User: The target is ribosomal protein uL10 from the large subunit of Pseudomonas aeruginosa: MAIKLEDKKAIVAEVNEAAKAALSAVVADARGVTVGAMTGLRKEAREAGVYVKVVRNTLLKRAVEGTQFDVLNDVFKGPTLIAFSNEHPGAAARIFREFAKGQDKFEIKAAAFEGQFLAANQIDVLASLPTYDEAVSQLMSVIQGATSKLARTLAAIRDQKEAAAA

The starting minibinder is: DDENEELLRELMPLAAELVAERLGLDNPLEARYYASVFARFFASLSPDEIRRLAEEFRRELERDRQ

Predicted starting complex, target first:
Amino acid sequence: MAIKLEDKKAIVAEVNEAAKAALSAVVADARGVTVGAMTGLRKEAREAGVYVKVVRNTLLKRAVEGTQFDVLNDVFKGPTLIAFSNEHPGAAARIFREFAKGQDKFEIKAAAFEGQFLAANQIDVLASLPTYDEAVSQLMSVIQGATSKLARTLAAIRDQKEAAAA
Amino acid sequence: DDENEELLRELMPLAAELVAERLGLDNPLEARYYASVFARFFASLSPDEIRRLAEEFRRELERDRQ
């Protein structure tokens, strides 16, 4: 009794910590996927910094309570494969989408990002989000594409600072 | 100060909207994500730099709409 209860509490605590640190979550059903294929998925997830775990629905509902991911509660049915992305919100979605192409038993059920529920057919939006560095680079590229006026504005600010200092 | 907070509040959605228009993005989730990233990026700028950038982004976005 106490050992099984302690194990359940440990799972809830582990998953809750992962959920609090995560930018996004993806939910899948992996029943029927071979152990060899799942080993490959876990390796790709580890290399991308994505937390992946099969968790029973009751424990998962407790683990995400009060987080941005409790919008997923209605899809937690049966053993559930949950993935949390820490650094890049699209990482788990990218990995799961590519994995599902080769695994007909693997079904992406839903995702969540910024408290918003995403249905399985919306996974591509999440998978296409840029990283922080990519998003900043795109901002700089857009600014540079419109750059002559912005560059002149920055130069005018610098000239004004130099005149005040003189 | 309160003026800088107002300008920063305006800057994030303008930057996200400009990127969405130049890249052809139509999804509101993407726009909100870009705004959150840009808020972190702009957090280190001085108040005067924030004001100048907010005004410039506003002008760029208005130019693209016309």
């Amino acid at each position: 009794m106490a050992i099984k209860l302690e194990d359940k509490k440990a799972i809830v605590a582990e998953v809750n910590e992962a959920a609090k640190a995560a930018l996004s979550a993806v939910v899948a059903d992996a029943r029927g996927v071979t152990v060899g294929a799942m080993t490959g998925l876990r390796k790709e997830a580890r290399e991308a910094g994505v937390y992946v775990k099969v968790v029973r629905n009751t424990l998962l509902k407790r683990a995400v309570e009060g987080t941005q991911f409790d919008v997923l509660n209605d899809v937690f049915k049966g053993p559930t494969l949950i993935a949390f992305s820490n650094e890049h919100p699209g990482a788990a979605a990218r990995i799961f989408r590519e994995f599902a192409k080769g695994q007909d038993k693997f079904e992406i059920k839903a995702a969540a990002f910024e408290g918003q529920f995403l249905a399985a057919n919306q996974i591509d939006v999440l998978a296409s989000l840029p990283t922080y560095d990519e998003a900043v680079s795109q901002l700089m590229s857009v600014i540079q594409g419109a750059t002559s006026k912005l560059a002149r504005t920055l130069a005018a600010i610098r000239d004004q600072k130099e005149a005040a200092a003189a | 100060d309160d003026e800088n907070e107002e300008l920063l509040r305006e800057l994030m959605p303008l930057a996200a909207e400009l990127v969405a228009e130049r890249l052809g993005l139509d999804n509101p989730l993407e726009a909100r994500y870009y705004a959150s990233v840009f808020a972190r990026f702009f957090a280190s700028l001085s108040p005067d730099e924030i004001r100048r950038l907010a005004e410039e982004f506003r002008r760029e976005l208005e130019r693209d709409r016309q």

Where do they meet?

Advisor: The binder's three helices lie against a largely nonpolar helical stretch of the target, around Tyr132 to Thr153, and binder helix 2 also reaches the strands bearing target Phe113 and Leu118. Below, positions up to 66 are the binder's and higher ones the target's. All structures and binding changes here are computed predictions, not observations.

User: What does Glu56Asp do in the first round?

Advisor: Glu56, in helix 3, rests against target Lys149 and hydrogen-bonds to Thr153. Predicted affinity is essentially unchanged, so the starting design remains the current lead. The shorter aspartate holds no lasting contact, but the binder shifts, and new salt bridges from helix 1 to Arg158 and Lys161 may compensate.

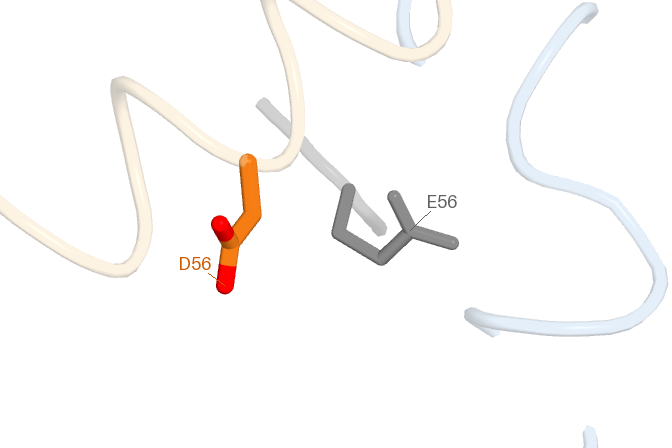
Glu56Asp, with the old side chain gray and the new orange; target residues, blue in close-ups, are too distant to appear here. In every panel, a dashed line is a polar contact in that particular model; some don't hold up in repeat predictions, and the text doesn't count them.

User: What about Val19Ser + Arg40Asp?

Advisor: Val19 in helix 1 touches target Leu139 and Val142, while Arg40 in helix 2 lies against Tyr132. The pair is predicted to bind more weakly and is dropped. No reliable placement emerges. Putting serine on a nonpolar patch or reversing the charge could each be responsible.

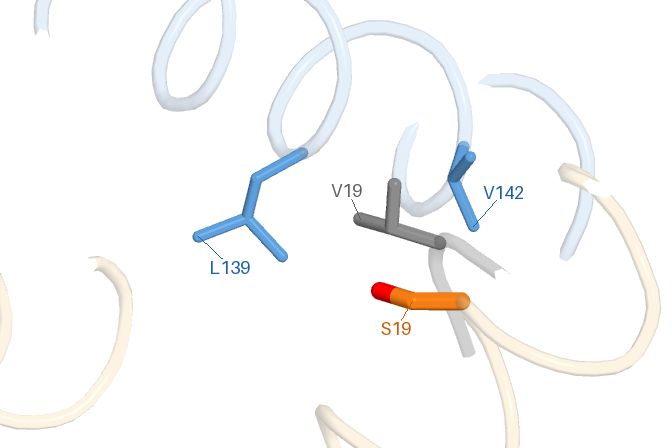
Val19Ser with target Leu139 and Val142.

User: And Leu53Phe + Glu60Ala?

Advisor: Both sit in helix 3 and only graze target Leu150, with Glu60 also brushing Lys149. Predicted affinity increases, making this the current lead. Phe53 meets Met140 and Ile143, Ala60 meets Thr147, and a shift brings helix 1 against Leu150 and Thr153. A better nonpolar fit is plausible, though neither substitution can be credited alone.

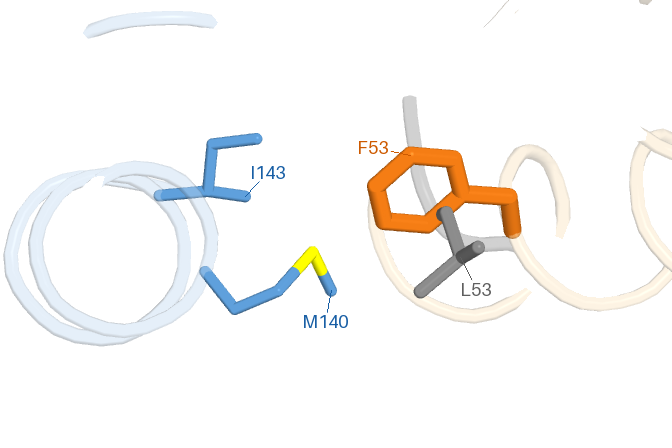
Leu53Phe with target Met140 and Ile143.

User: How does Leu61Phe fare?

Advisor: Leu61, in helix 3, sits against target Ala151. The predicted effect is neutral, so leucine stays. The ring only skims Leu150, and the repositioned binder trades some helix 1 contacts for others, apparently an even exchange.

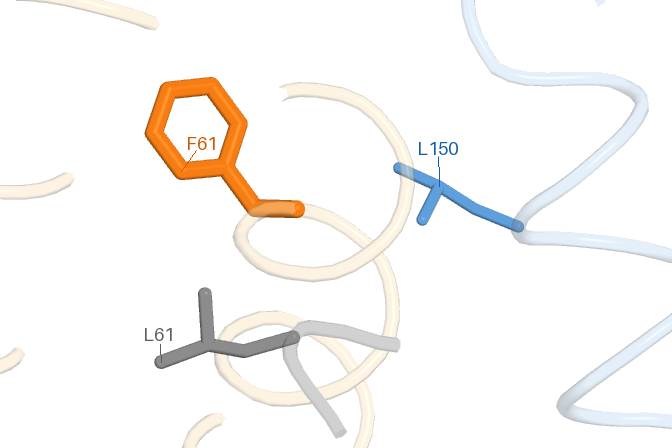
Leu61Phe with target Leu150.

User: What happens with Phe38Leu + Glu49Gln?

Advisor: Phe38 in helix 2 contacts target Leu139, while Glu49 in helix 3 has no regular partner. The pair comes out level in the prediction and is not kept. Leu38 still reaches Leu139, and Gln49 meets Ile157 as the binder moves. The Leu139 contact seems not to require a ring.

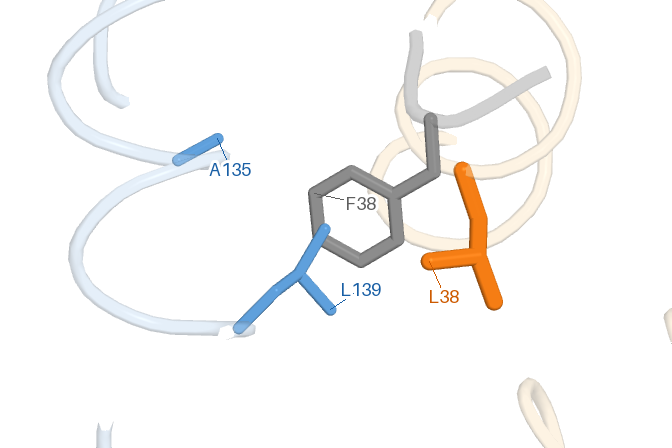
Phe38Leu with target Ala135 and Leu139.

User: And Asp64Thr?

Advisor: Asp64, in helix 3, hydrogen-bonds to target Ser148 and forms a salt bridge with Arg152. Predicted affinity holds steady, and the current lead stands. Threonine loses both interactions, perhaps offset by the shifted binder's new contacts with Gln138, Arg158 and Lys161.

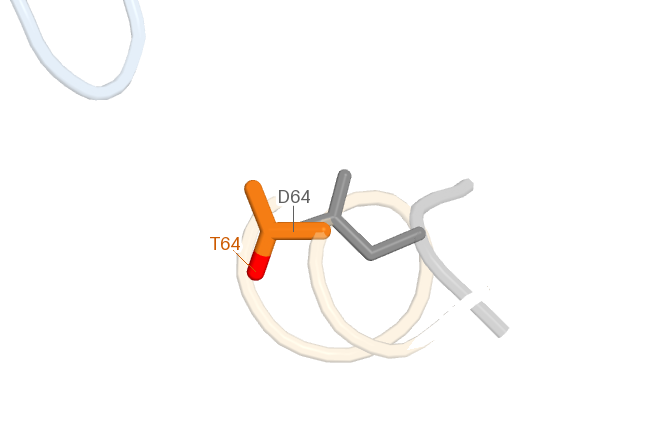
Asp64Thr, with no target residue near enough to draw.

User: What does Ser44Trp do?

Advisor: Ser44, in helix 2, hardly reaches target Tyr132. The variant is predicted to bind about as tightly, so serine stays. Tryptophan lies against Ile157 and Lys161, but helix 1 loses contacts with Leu150 and Thr153, which may cancel the gain.

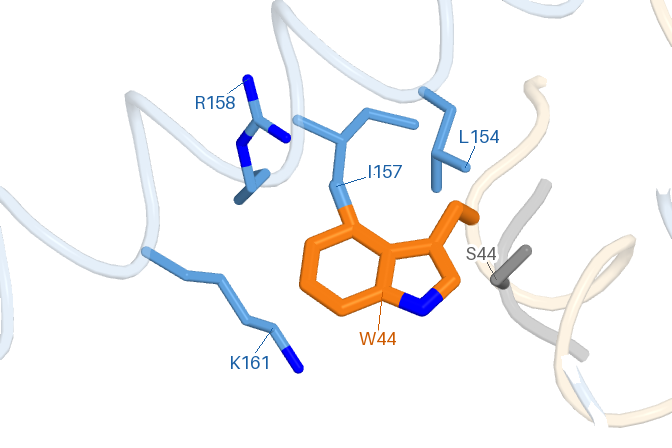
Ser44Trp with target Leu154, Ile157, Arg158 and Lys161.

User: How about Tyr33Ile?

Advisor: Tyr33, in helix 2, nestles among target Pro89, Phe113, Leu129 and Pro130, and hydrogen-bonds to the Pro130 backbone. Predicted affinity decreases sharply, and tyrosine is retained. The variant has no dependable bound arrangement. Isoleucine lacks both the broad ring and the hydroxyl, so it probably cannot fill this niche or satisfy that backbone.

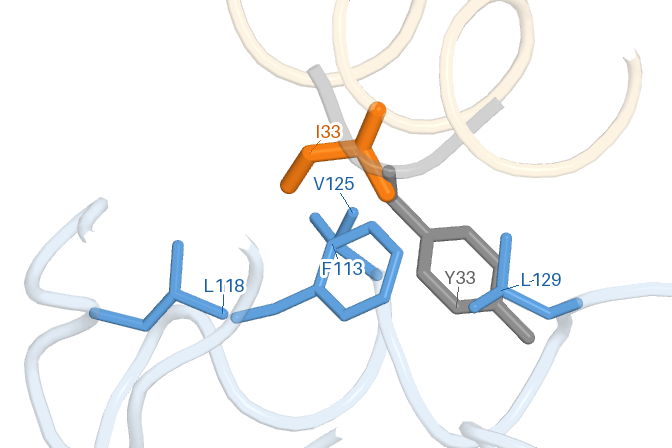
Tyr33Ile with target Phe113, Leu118, Val125 and Leu129.

User: What comes of Val37Leu + Phe53Trp?

Advisor: Val37 in helix 2 touches target Tyr132 and Ala135, and Phe53 in helix 3 touches Met140 and Ile143. The pair probably comes out behind in the prediction and is set aside. Both larger residues keep those partners, and Trp53 adds Leu139, but binder Val19 loses Leu139 and Arg32 loses its hydrogen bond to Gln116. The added bulk may disturb the surrounding fit.

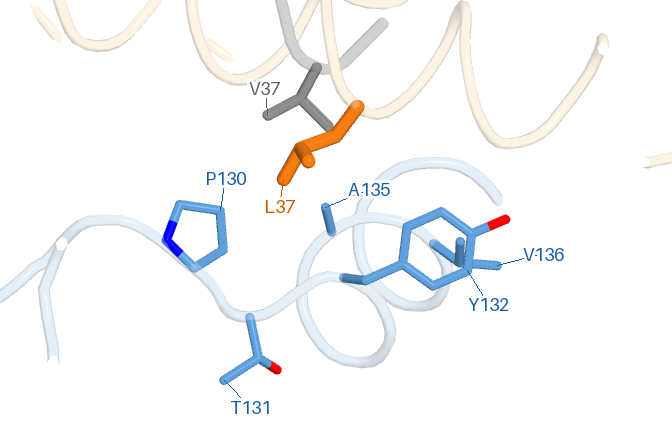
Val37Leu with target Tyr132, Ala135 and their neighbours.

User: And Leu29Val + Phe41Ile?

Advisor: Both are in helix 2. Leu29 covers target Phe113, Leu118 and Val125, while Phe41 spans Val136, Leu139 and Met140. The predicted effect is negative, so neither is kept. Val29 loses Leu118, and Ile41 holds only Val136. Smaller side chains likely cover these nonpolar patches less well, though their separate costs are unknown.

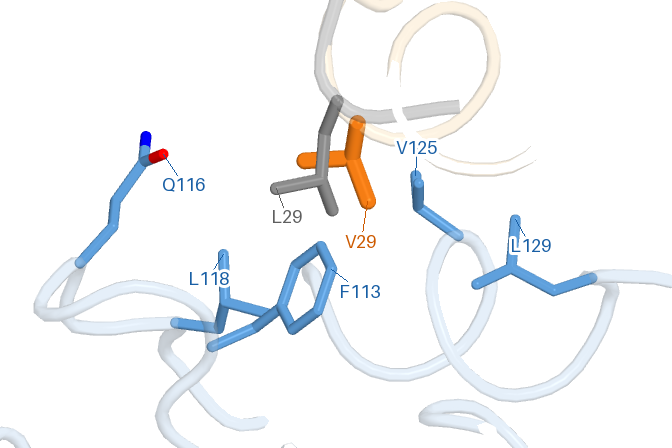
Leu29Val with target Phe113, Gln116, Leu118, Val125 and Leu129.

User: What about Glu30Arg + Phe41Ile?

Advisor: Glu30, also in helix 2, leans on target Leu129, and Phe41 again starts on Val136, Leu139 and Met140. This pair is predicted to bind more weakly and is discarded. Its placement is too uncertain to read contacts from. Phe41Ile is shared with the previous round, which casts suspicion on it without isolating it.

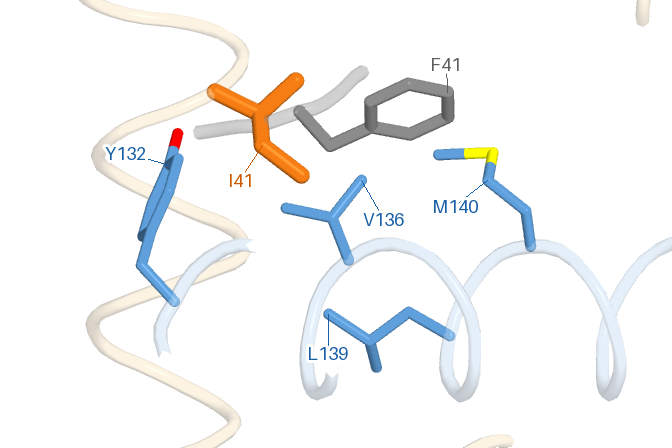
Phe41Ile with target Tyr132, Val136, Leu139 and Met140.

User: What does Phe57Ser do?

Advisor: Phe57, in helix 3, presses against target Leu150. Predicted affinity decreases, so phenylalanine stays. Serine touches Ala151 instead, and helix 1 rearranges its contacts. A small polar group is presumably a poor replacement for a ring covering leucine.

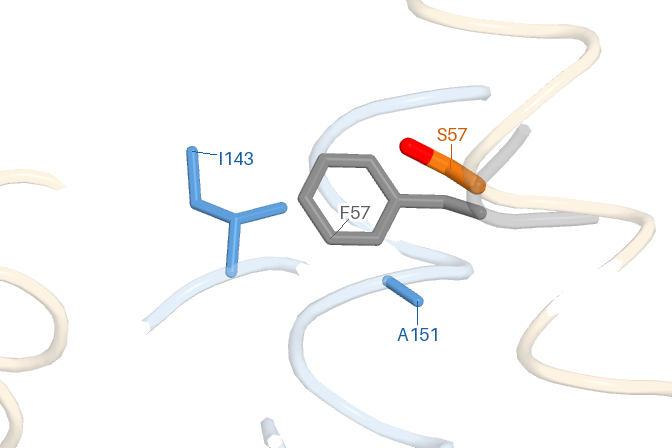
Phe57Ser with target Ile143 and Ala151.

User: How does Leu14Thr + Phe53Leu fare?

Advisor: Leu14 in helix 1 contacts target Thr153 and Ile157, and Phe53 contacts Met140 and Ile143. The prediction is about even, leaving the current lead in place. Thr14 disengages and Leu53 only grazes Met140, but binder Leu7 and Leu11 pick up Ile157, possibly compensating. The ring at 53 thus looks dispensable in this setting.

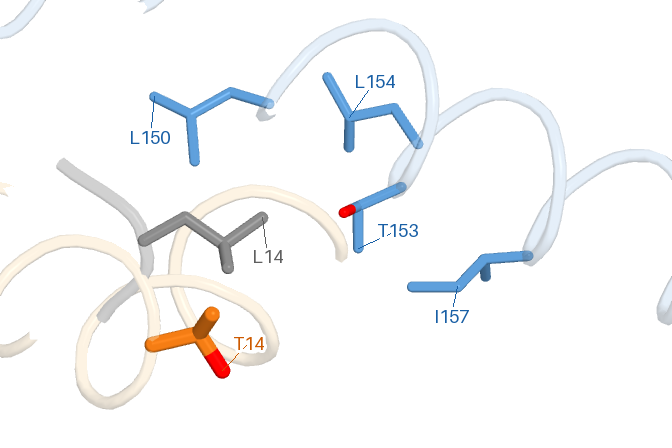
Leu14Thr with target Leu150, Thr153, Leu154 and Ile157.

User: And Glu10Phe?

Advisor: Glu10, in helix 1, touches target Leu154 and forms a salt bridge with Lys161. The predicted effect is probably negative, and glutamate is retained. Phenylalanine finds no lasting partner, so it seems to give up a charge pairing without burying its ring against the target.

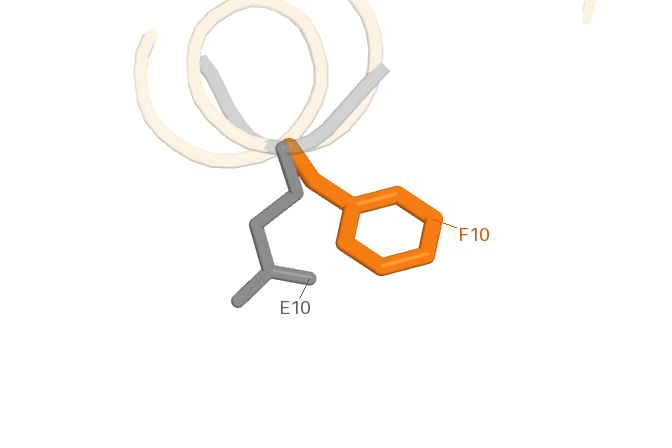
Glu10Phe, with no target residue near enough to draw.

User: What happens with Leu14Phe + Ala15Met?

Advisor: In helix 1, Leu14 meets target Thr153 and Ile157, and Ala15 meets Ile143. The pair is predicted to bind more tightly and becomes the current lead. Phe14 keeps the same partners, while Met15 stretches from Ile143 to Leu150. Binder Tyr33 also gains a hydrogen bond to the Tyr132 backbone. Together, the larger side chains probably cover the nonpolar surface more fully.

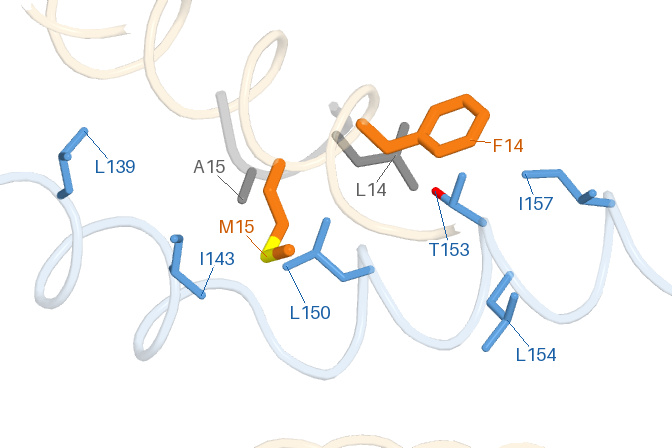
Leu14Phe + Ala15Met with target residues including Ile143, Leu150, Thr153 and Ile157.

User: How about Leu7Asp?

Advisor: Leu7, early in helix 1, rests on target Leu154. The variant comes out slightly ahead in the prediction and is now the current lead. Aspartate keeps that contact and forms a salt bridge with Arg158. Binder Glu10 loses its own bridge to Arg158, which may explain why the gain is small.

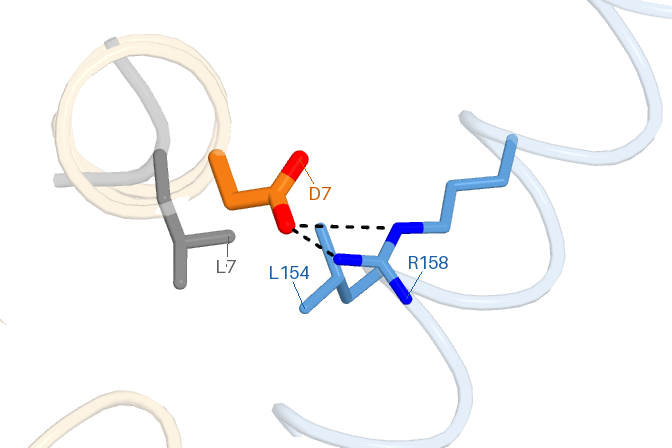
Leu7Asp with target Leu154 and Arg158.

User: What does Arg40Asp do alone?

Advisor: Arg40, in helix 2, lies along target Tyr132. Predicted affinity probably decreases, so arginine stays. Aspartate still touches Tyr132 and even hydrogen-bonds to it, but binder Tyr33 loses its bond to that residue's backbone and Tyr34 loses packing against Gln138. The short acid may unsettle its neighbours, and may also have contributed in the round with Val19Ser.

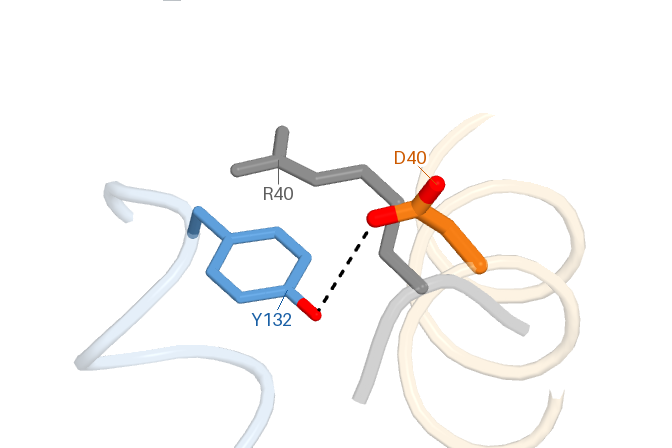
Arg40Asp with target Tyr132.

User: And Leu18Gln + Arg22Thr?

Advisor: In helix 1, Leu18 contacts target Val142, Ala146 and Leu150, while Arg22 touches Val142 and sits near the like-charged Lys149. The predicted effect is neutral, and the pair is not adopted. Gln18 keeps Ala146 and hydrogen-bonds to Lys149, and Thr22 keeps Val142. The new bond and relieved repulsion may balance the lost nonpolar contact.

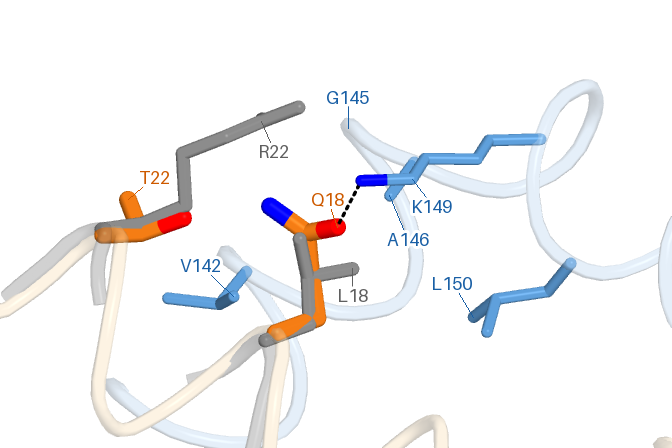
Leu18Gln + Arg22Thr with target Val142, Gly145, Ala146, Lys149 and Leu150.

User: Which design is best overall?

Advisor: It carries Leu7Asp + Leu14Phe + Ala15Met + Leu53Phe + Glu60Ala: DDENEEDLRELMPFMAELVAERLGLDNPLEARYYASVFARFFASLSPDEIRRFAEEFRRALERDRQ

It is predicted to bind far more tightly than the start, with moderate confidence in the modelled interface.

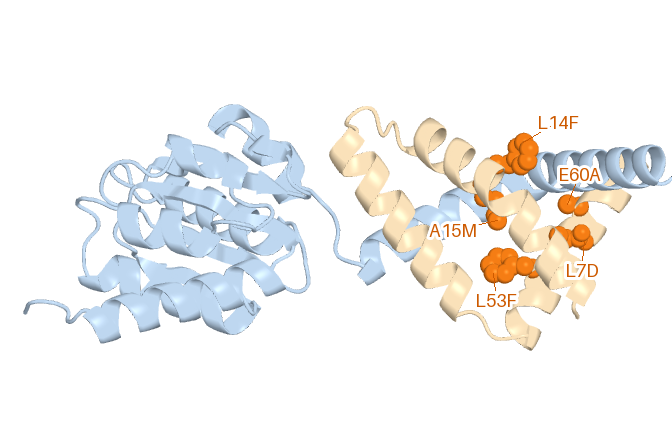
The final complex, with the target pale blue, the binder pale orange and the substituted side chains as orange spheres.

User: What does this target want from a binder?

Advisor: The predictions favor broad nonpolar coverage with matching charges at its edge. The clearest anchor is binder Tyr33, with its ring among target Pro89, Leu129 and Pro130 and its hydrogen bonds to the backbone. They also favor Phe57 against Leu150 and, less certainly, Arg40 along Tyr132.

Paired substitutions support large hydrophobic residues at binder positions 14 and 15, the Phe53 and Ala60 combination, and keeping Val19, Leu29 and Phe41. At the edge, acids at 7 and probably 10 suit target Arg158 and Lys161.

The predictions argue against shrinking the aromatic residues at 33, 57 and perhaps 41, and probably against enlarging 37 and 53 together. Extra bulk at 44 or 61 brings no predicted gain, so weigh each new contact against those lost when the binder shifts.